# A nanobody on the helical face of a monooxygenase

An arginine stands on one of the target's helices, offering a partner both a positive charge to pair with and a long aliphatic stem to lean against. Around it lie glutamines, acidic residues and aromatic rings. The target is an antibiotic biosynthesis monooxygenase from an Anaerolineae bacterium, and the binder is a nanobody. Every structure and outcome described here is computed rather than measured.

Target sequence: MIVIHVVVSIKPEYQAEFVSQEQKFMAAAQQMAGCRSFSLYKDVHQENTFAIYETWETSADFENYQQSDLFSQYRQSIGPMLMGEPTSNYYNAAPLTN

Starting nanobody sequence: QVQLQESGGGLVQAGGSLRLSCAVSGSISSIIEMGWYRQAPGKQREFVASILATGSTLYRDSVKGRFTISRDNAKNTVYLQMNSLKPEDTAVYYCNALIRSREGPPRLEDYWGQGTQVTVSS

Predicted complex (target, then binder):
Amino acid sequence: MIVIHVVVSIKPEYQAEFVSQEQKFMAAAQQMAGCRSFSLYKDVHQENTFAIYETWETSADFENYQQSDLFSQYRQSIGPMLMGEPTSNYYNAAPLTN
Amino acid sequence: QVQLQESGGGLVQAGGSLRLSCAVSGSISSIIEMGWYRQAPGKQREFVASILATGSTLYRDSVKGRFTISRDNAKNTVYLQMNSLKPEDTAVYYCNALIRSREGPPRLEDYWGQGTQVTVSS
């Protein structure tokens, strides 16, 4: 299972628009092959900061998502809203005890 | 080392056409997407058009129907055909390539050219 943890900082004037756009994008991304979960979190101590958690069944599923029209359109729509480059952390993981 | 080289900029009358080219060279791993951005004096750099390795294209609304992006995968070259040019299209045009790392995590990194000036006179 592939886990991606993304931290993004969003310009103050785009906070609400980013959340709205991200919700639409997440709904579409969750329909892609191999997507197990896709979630948005807000940092309660940092007003401009969000975290995105994604889980994908395989590396190939994640790589196909990276090459998709959906991801390209998303990058172009949110790009102007960013306060610098997102930080991405990648993990190969399995659930403990379940 | 990845290098991007633009060409085809210049001065043109309103209503005229230009064709930009950008060749990607060096130690190239997987190119996910190639595209064009532009920056006018005193403005932020803005997206113009992109093309995925699959051939799918995306355009800024203000250039749809006037600009056409294409690529030659064998040459790692992207083209921008700009028709019906307007003075508002005047900018430095930058080539961009989104490349996925071959080793380690599947990180995406943007590479940029030096830019080519496009000037549209009325």

Numbering is sequential along each chain and follows no antibody scheme. The arginine is target Arg75. At the start, it forms salt bridges with binder Glu33 in CDR1 and Asp110 in CDR3, while binder Leu98 rests against it. CDR2 covers target Asp69, Ser72, Gln73 and Gln76, the last of which also meets the framework residues Tyr37 and Phe47. The long CDR3 reaches across target Phe62, Glu63, Gln66 and Phe71 to Tyr90 on a strand.

Each step introduces mutations into the baseline, the best design so far, and is compared with it. All mutations are in the binder.

## CDR3 and its neighbours around Gln66

The first step, I32Q/P106M/L108I, is predicted to diminish binding sharply. In the baseline, CDR1 Ile32 lies against target Gln67. In CDR3, Pro106 sits on target Phe62 and Tyr90 and hydrogen bonds through its backbone to Gln66, while Leu108 touches Gln66 and Phe71. The variant cannot be placed reliably on the target, so its contacts are unknown. Added polarity at 32, a looser backbone at 106 or altered branching at 108 could each contribute.

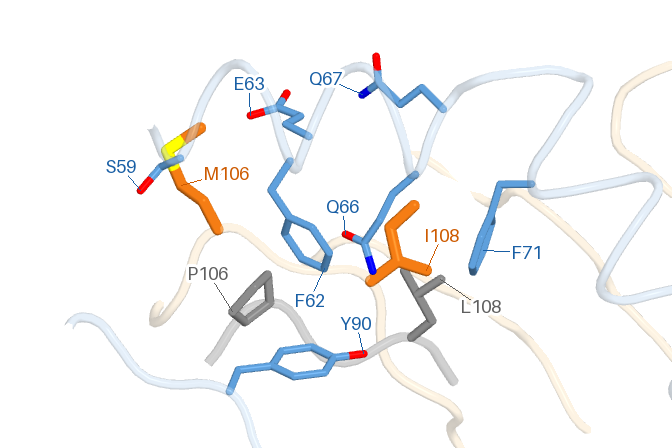
P106M and L108I near target Phe62, Gln66, Phe71 and Tyr90, with old side chains in gray, new ones in orange and target residues in blue. Each close-up shows one of several predicted models, with close polar atoms joined by dashes; the discussion ignores those that don't recur across predictions.

For I32A/L52R/P106H, the predicted effect is strongly negative, and again no dependable complex emerges. Alanine shortens the side chain that reaches target Gln67, and histidine brings a polar ring to the aromatic patch. Arginine replaces CDR2 Leu52, which rests on target Asp69 and Ser72. A nearby aspartate might seem to invite a positive charge, but pairing also requires suitable geometry. The loss cannot be assigned to any one mutation.

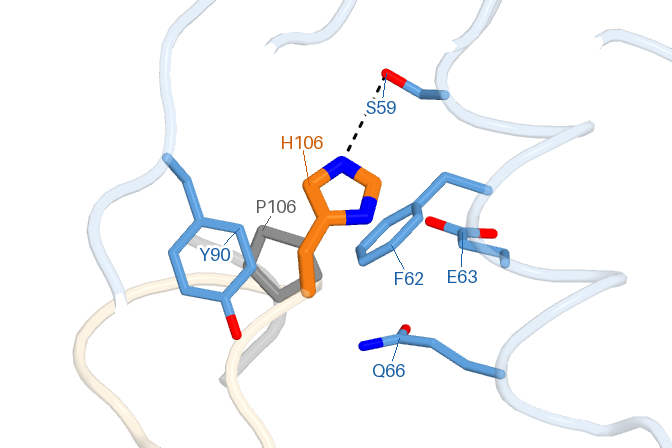
P106H beside target Phe62, Glu63, Gln66 and Tyr90.

S101N/P106L/R107K, all within CDR3, is predicted to diminish binding. Position 101 has no lasting contact before or after. Leu106 keeps the proline's contacts and extends to target Ile2, Ser59 and Glu63. Lys107 still lies along target Tyr90 but lacks the arginine's hydrogen bond to the backbone of Ser88, and binder Pro105 loses touch with Tyr90. These losses may outweigh the broader packing of the leucine.

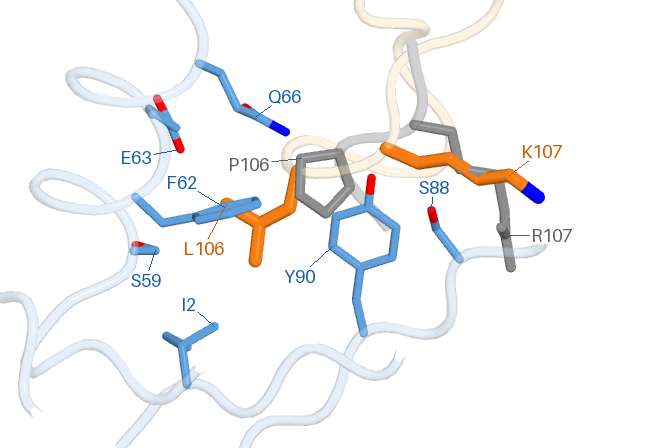
P106L and R107K among target Ile2, Phe62, Glu63, Ser88 and Tyr90.

## The Glu63 and Tyr90 edge

With S50Y/R100I/P105N, the predicted effect is negative. The nanobody also settles in a different position. CDR3 Arg100 originally forms a salt bridge with target Glu63 and a hydrogen bond to Gln66, whereas Ile100 lies against Ala28 and Gln31. Asn105 leaves target Tyr90 for Ser68 and Asp69, hydrogen bonding to the latter. Position 50 in CDR2 trades a faint contact with target Ser72 for an equally faint one with Ser20. Isoleucine can make neither of the arginine's polar bonds, a plausible but unproven cause of the shift.

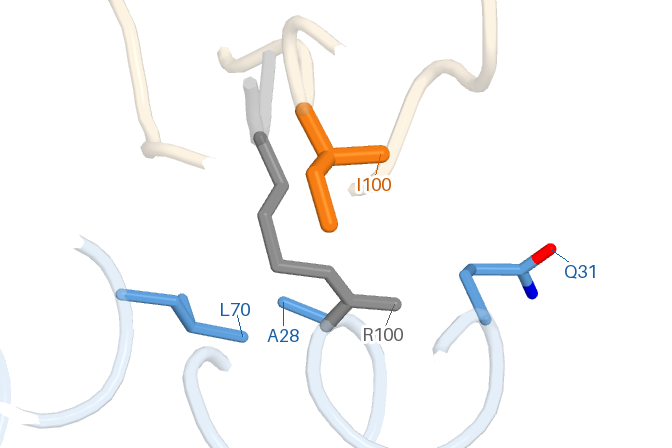
R100I with target Ala28, Gln31 and Leu70, the earlier binder superimposed on the new arrangement.

S30Q/L98W/R107Y is predicted to diminish binding. Gln30 in CDR1 only grazes target Gln67, where serine had no steady contact. Trp98 takes over the leucine's place against target Arg75, but the salt bridge from binder Asp110 disappears, perhaps because the large indole crowds it. Tyr107 keeps the contact with target Tyr90 and gives up the bond to Ser88. Binder Arg100 gains a hydrogen bond to the backbone of target Glu63 and a contact with Gln67, apparently too little to compensate.

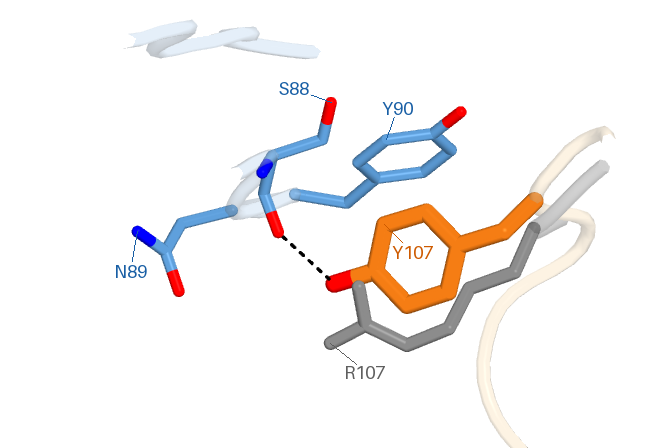
R107Y next to target Ser88, Asn89 and Tyr90.

P105R/P106L/R107K is predicted to boost binding. Where Pro105 leans on target Tyr90, Arg105 forms a salt bridge with Glu63 and a hydrogen bond to Ser59. Leu106 covers target Phe62, Glu63 and Tyr90 and preserves the backbone bond to Gln66. Lys107 stays on Tyr90 without the bond to Ser88. Since P106L/R107K fares poorly alongside S101N, the new charge pair is a likely source of the gain, although the comparison also removes Asn101. All three mutations enter the baseline.

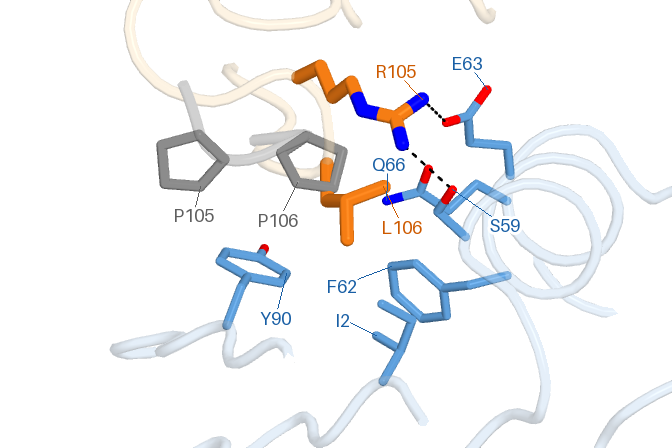
P105R and P106L facing target Ser59, Phe62, Glu63, Gln66 and Tyr90.

## The helix from Asp69 to Arg75

I32V/L52Y/S56Y has a strongly negative predicted effect. The model finds no convincing way to seat this variant. Valine trims the side chain that touches target Gln67, and the tyrosines add bulk where CDR2 lies close to the helix. In the baseline, Leu52 contacts target Asp69 and Ser72, and Ser56 hydrogen bonds to Asp69. Tyrosine also has a hydroxyl, but holds it much farther from the backbone, so it may be a poor substitute for serine here.

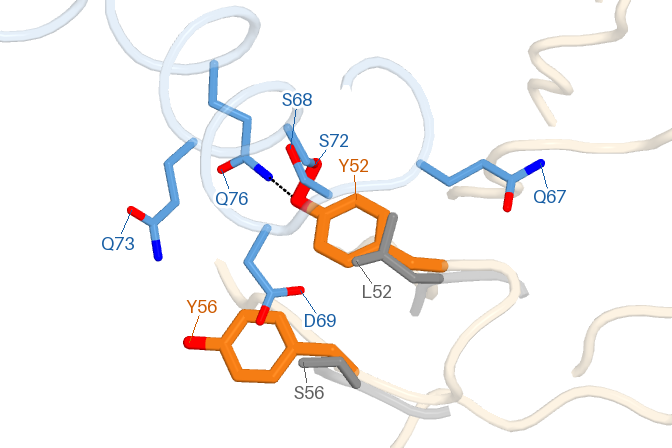
L52Y and S56Y over target Asp69, Ser72, Gln73 and Gln76.

E33R/L52R/D110E is predicted to diminish binding severely, and leaves the complex unresolved. Binder Glu33 normally hydrogen bonds to target Ser72 and pairs with Arg75, so reversing its charge would set like against like. Arg52 adds further positive charge in place of the leucine on Asp69 and Ser72. Glu110 retains the charge of Arg75's other partner but lengthens its reach. Repulsion is a reasonable explanation, though the mutations are not separated.

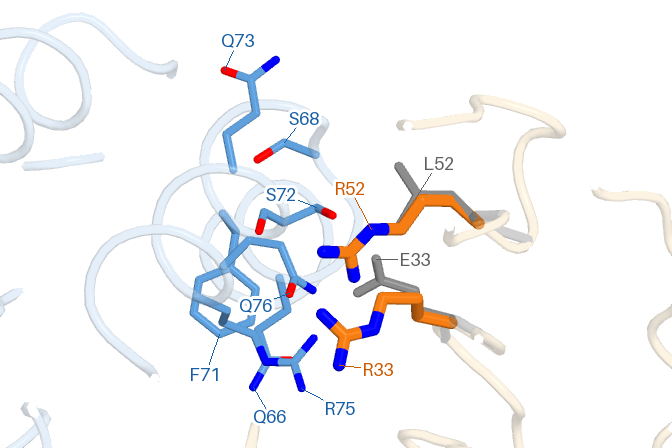
E33R and L52R near target Ser72, Arg75 and Gln76, with the variant superimposed on the earlier design's arrangement.

## The base of CDR3, Phe71 and Arg75

The predicted effect of L106P/L108I/D110H is large and negative, with no trustworthy placement of the nanobody. The baseline residues contact target Phe62, Glu63 and Tyr90 from position 106, Gln66 and Phe71 from 108, and Arg75 from 110. Proline at 106 is compatible with the starting complex, which shifts suspicion toward the other mutations. Histidine removes an acidic partner of Arg75, and Ile108 recurs from the similarly unresolved first step.

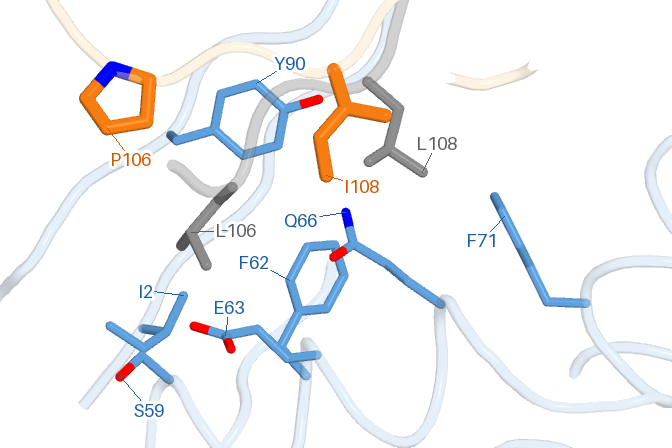
L106P and L108I near target Phe62, Gln66, Phe71 and Tyr90, with the variant overlaid on the earlier design's arrangement.

L98I alone is predicted to diminish binding. Leu98 lies firmly against target Arg75, whereas isoleucine only brushes it, and binder Leu108 loses its contact with target Phe71. The two amino acids are isomers, but isoleucine branches closer to the backbone. The result suggests that shape matters here as well as hydrophobicity, and that the two leucines support each other.

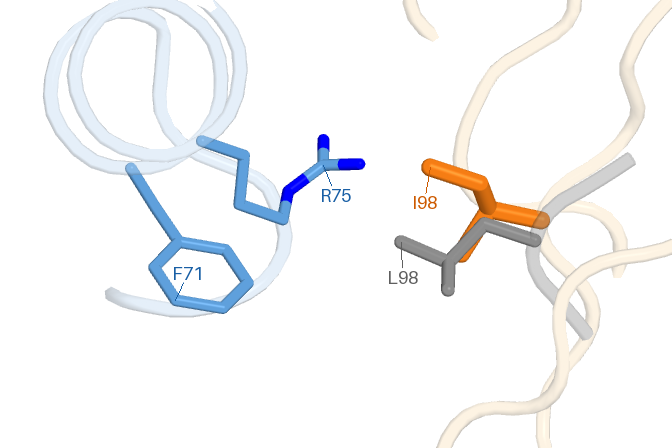
L98I beside target Phe71 and Arg75.

L108D, another single mutation, is predicted to diminish binding drastically. No reliable complex remains to inspect. Leucine offers a nonpolar surface to target Gln66 and Phe71. Aspartate is shorter and charged, and would probably have to shed water beside the phenyl ring without a compensating partner.

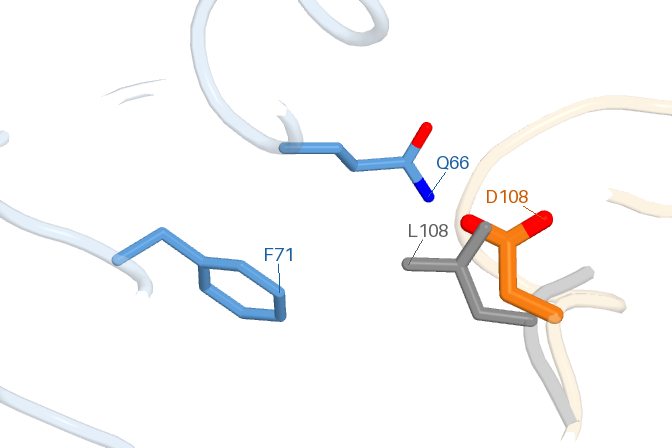
L108D by target Gln66 and Phe71, with the variant superimposed on the earlier design's arrangement.

## The tip of CDR3 and the adjoining loops

G104N is predicted to boost binding. Gly104 has no steady contact with the target, and Asn104 merely skims Tyr90, while binder Arg105 loses its hydrogen bond to target Ser59. These contacts do not explain the gain. Replacing a flexible glycine may help the loop hold a useful shape. Asn104 joins the baseline.

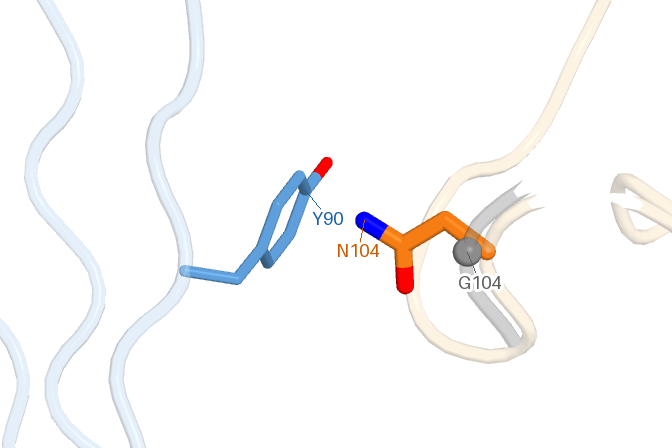
G104N near target Tyr90.

M34V/R102S leaves predicted binding essentially unchanged. Neither position 34 in CDR1 nor 102 in CDR3 engages the target consistently, before or after mutation. Elsewhere, binder Arg100 gains a hydrogen bond to the backbone of target Glu63, and Leu52 slips off Asp69. The baseline is retained.

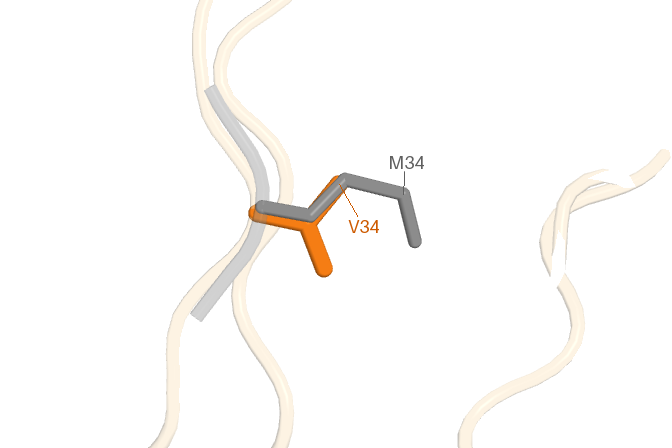
M34V, with no target residue close enough to be drawn.

For R102S/E103Q, the predicted effect is neutral. The mutations remove a positive and a negative charge from CDR3, preserving its net charge, and neither the old nor the new side chains hold a contact with the target. They probably face solvent. Neither mutation is carried forward from this step.

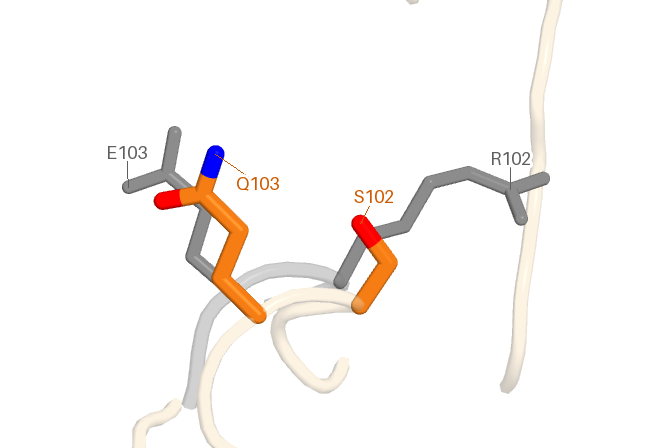
R102S and E103Q, with no target residue within drawing range.

L52W is predicted to diminish binding greatly. Leu52 in CDR2 rests on target Asp69 and Ser72. Tryptophan leaves Asp69, lies against Phe71 and Ser72, and hydrogen bonds to Ser72, while binder Glu33 gains a hydrogen bond to target Gln76. These favorable-looking contacts do not account for the loss. The indole may be too large for the nanobody to sit well on the helix, a reading consistent with the variants carrying arginine or tyrosine here.

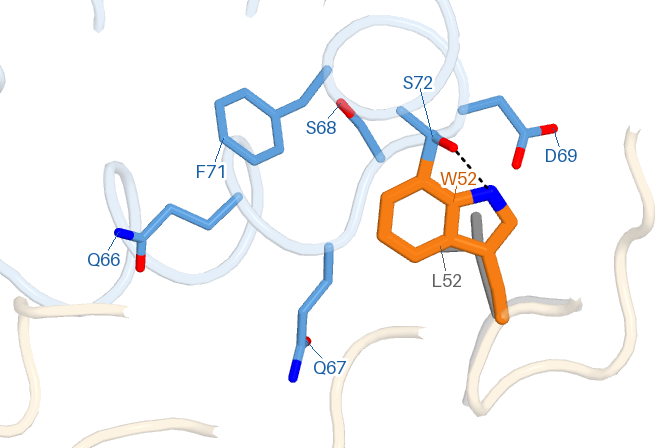
L52W among target Asp69, Phe71 and Ser72.

With I99T/E103Q, the predicted effect is positive. Neither CDR3 position makes a steady target contact in either design, but neighbouring Arg100 gains hydrogen bonds to target Gln67 and the backbone of Glu63. The benefit may therefore come indirectly, through the positioning of that arginine. E103Q also appears in the preceding neutral pair, which points tentatively to Thr99, though neither mutation is tested alone. Both are kept.

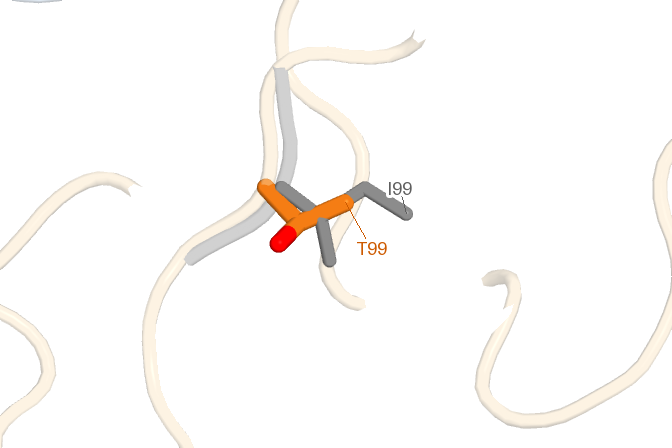
I99T, with no target residue near enough to be shown.

## The whole interface

The best design carries I99T/E103Q/G104N/P105R/P106L/R107K, all in CDR3. It is predicted to bind far better than the starting nanobody, and its interface is modelled with confidence.

Final nanobody sequence: QVQLQESGGGLVQAGGSLRLSCAVSGSISSIIEMGWYRQAPGKQREFVASILATGSTLYRDSVKGRFTISRDNAKNTVYLQMNSLKPEDTAVYYCNALTRSRQNRLKLEDYWGQGTQVTVSS

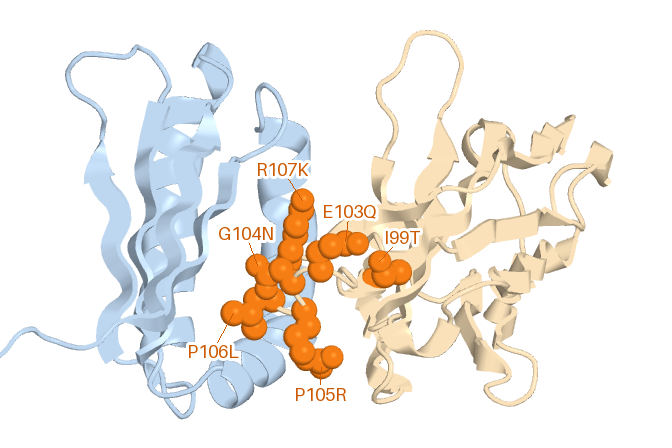
The final complex, with the target in pale blue, the binder in pale orange and side chains that differ from the start as orange spheres.

The predictions favor complementary charges at either end of the site. Target Arg75 pairs with an acid at binder position 33 and is flanked by leucine at 98. Target Glu63 is met by arginines at 100 and 105, the former hydrogen bonding to its backbone and to Gln66 and Gln67, the latter supplying the salt bridge. The target's aromatic rings suit aliphatic partners: Leu108 on Phe71, Leu106 on Phe62 and Tyr90, and Lys107 along Tyr90. The backbone at 106 also holds target Gln66.

Binder Ile32 on Gln67, Ser56 on Asp69, and Tyr37, Phe47 and Leu58 around Gln76 complete the interface. Leu52 and Asp110 show no steady contact in the final model, yet every variant that replaces either is predicted to bind much less well.

The clearest things to avoid, according to the predictions, are tryptophan at 52, aspartate at 108 and isoleucine at 98. Combined mutations also caution against a positive charge at 33 and against replacing Ile32 or Arg100. The most promising room for change lies in CDR3 from 103 to 107, and perhaps at 99, where even residues that scarcely meet the target may shape how the loop fits.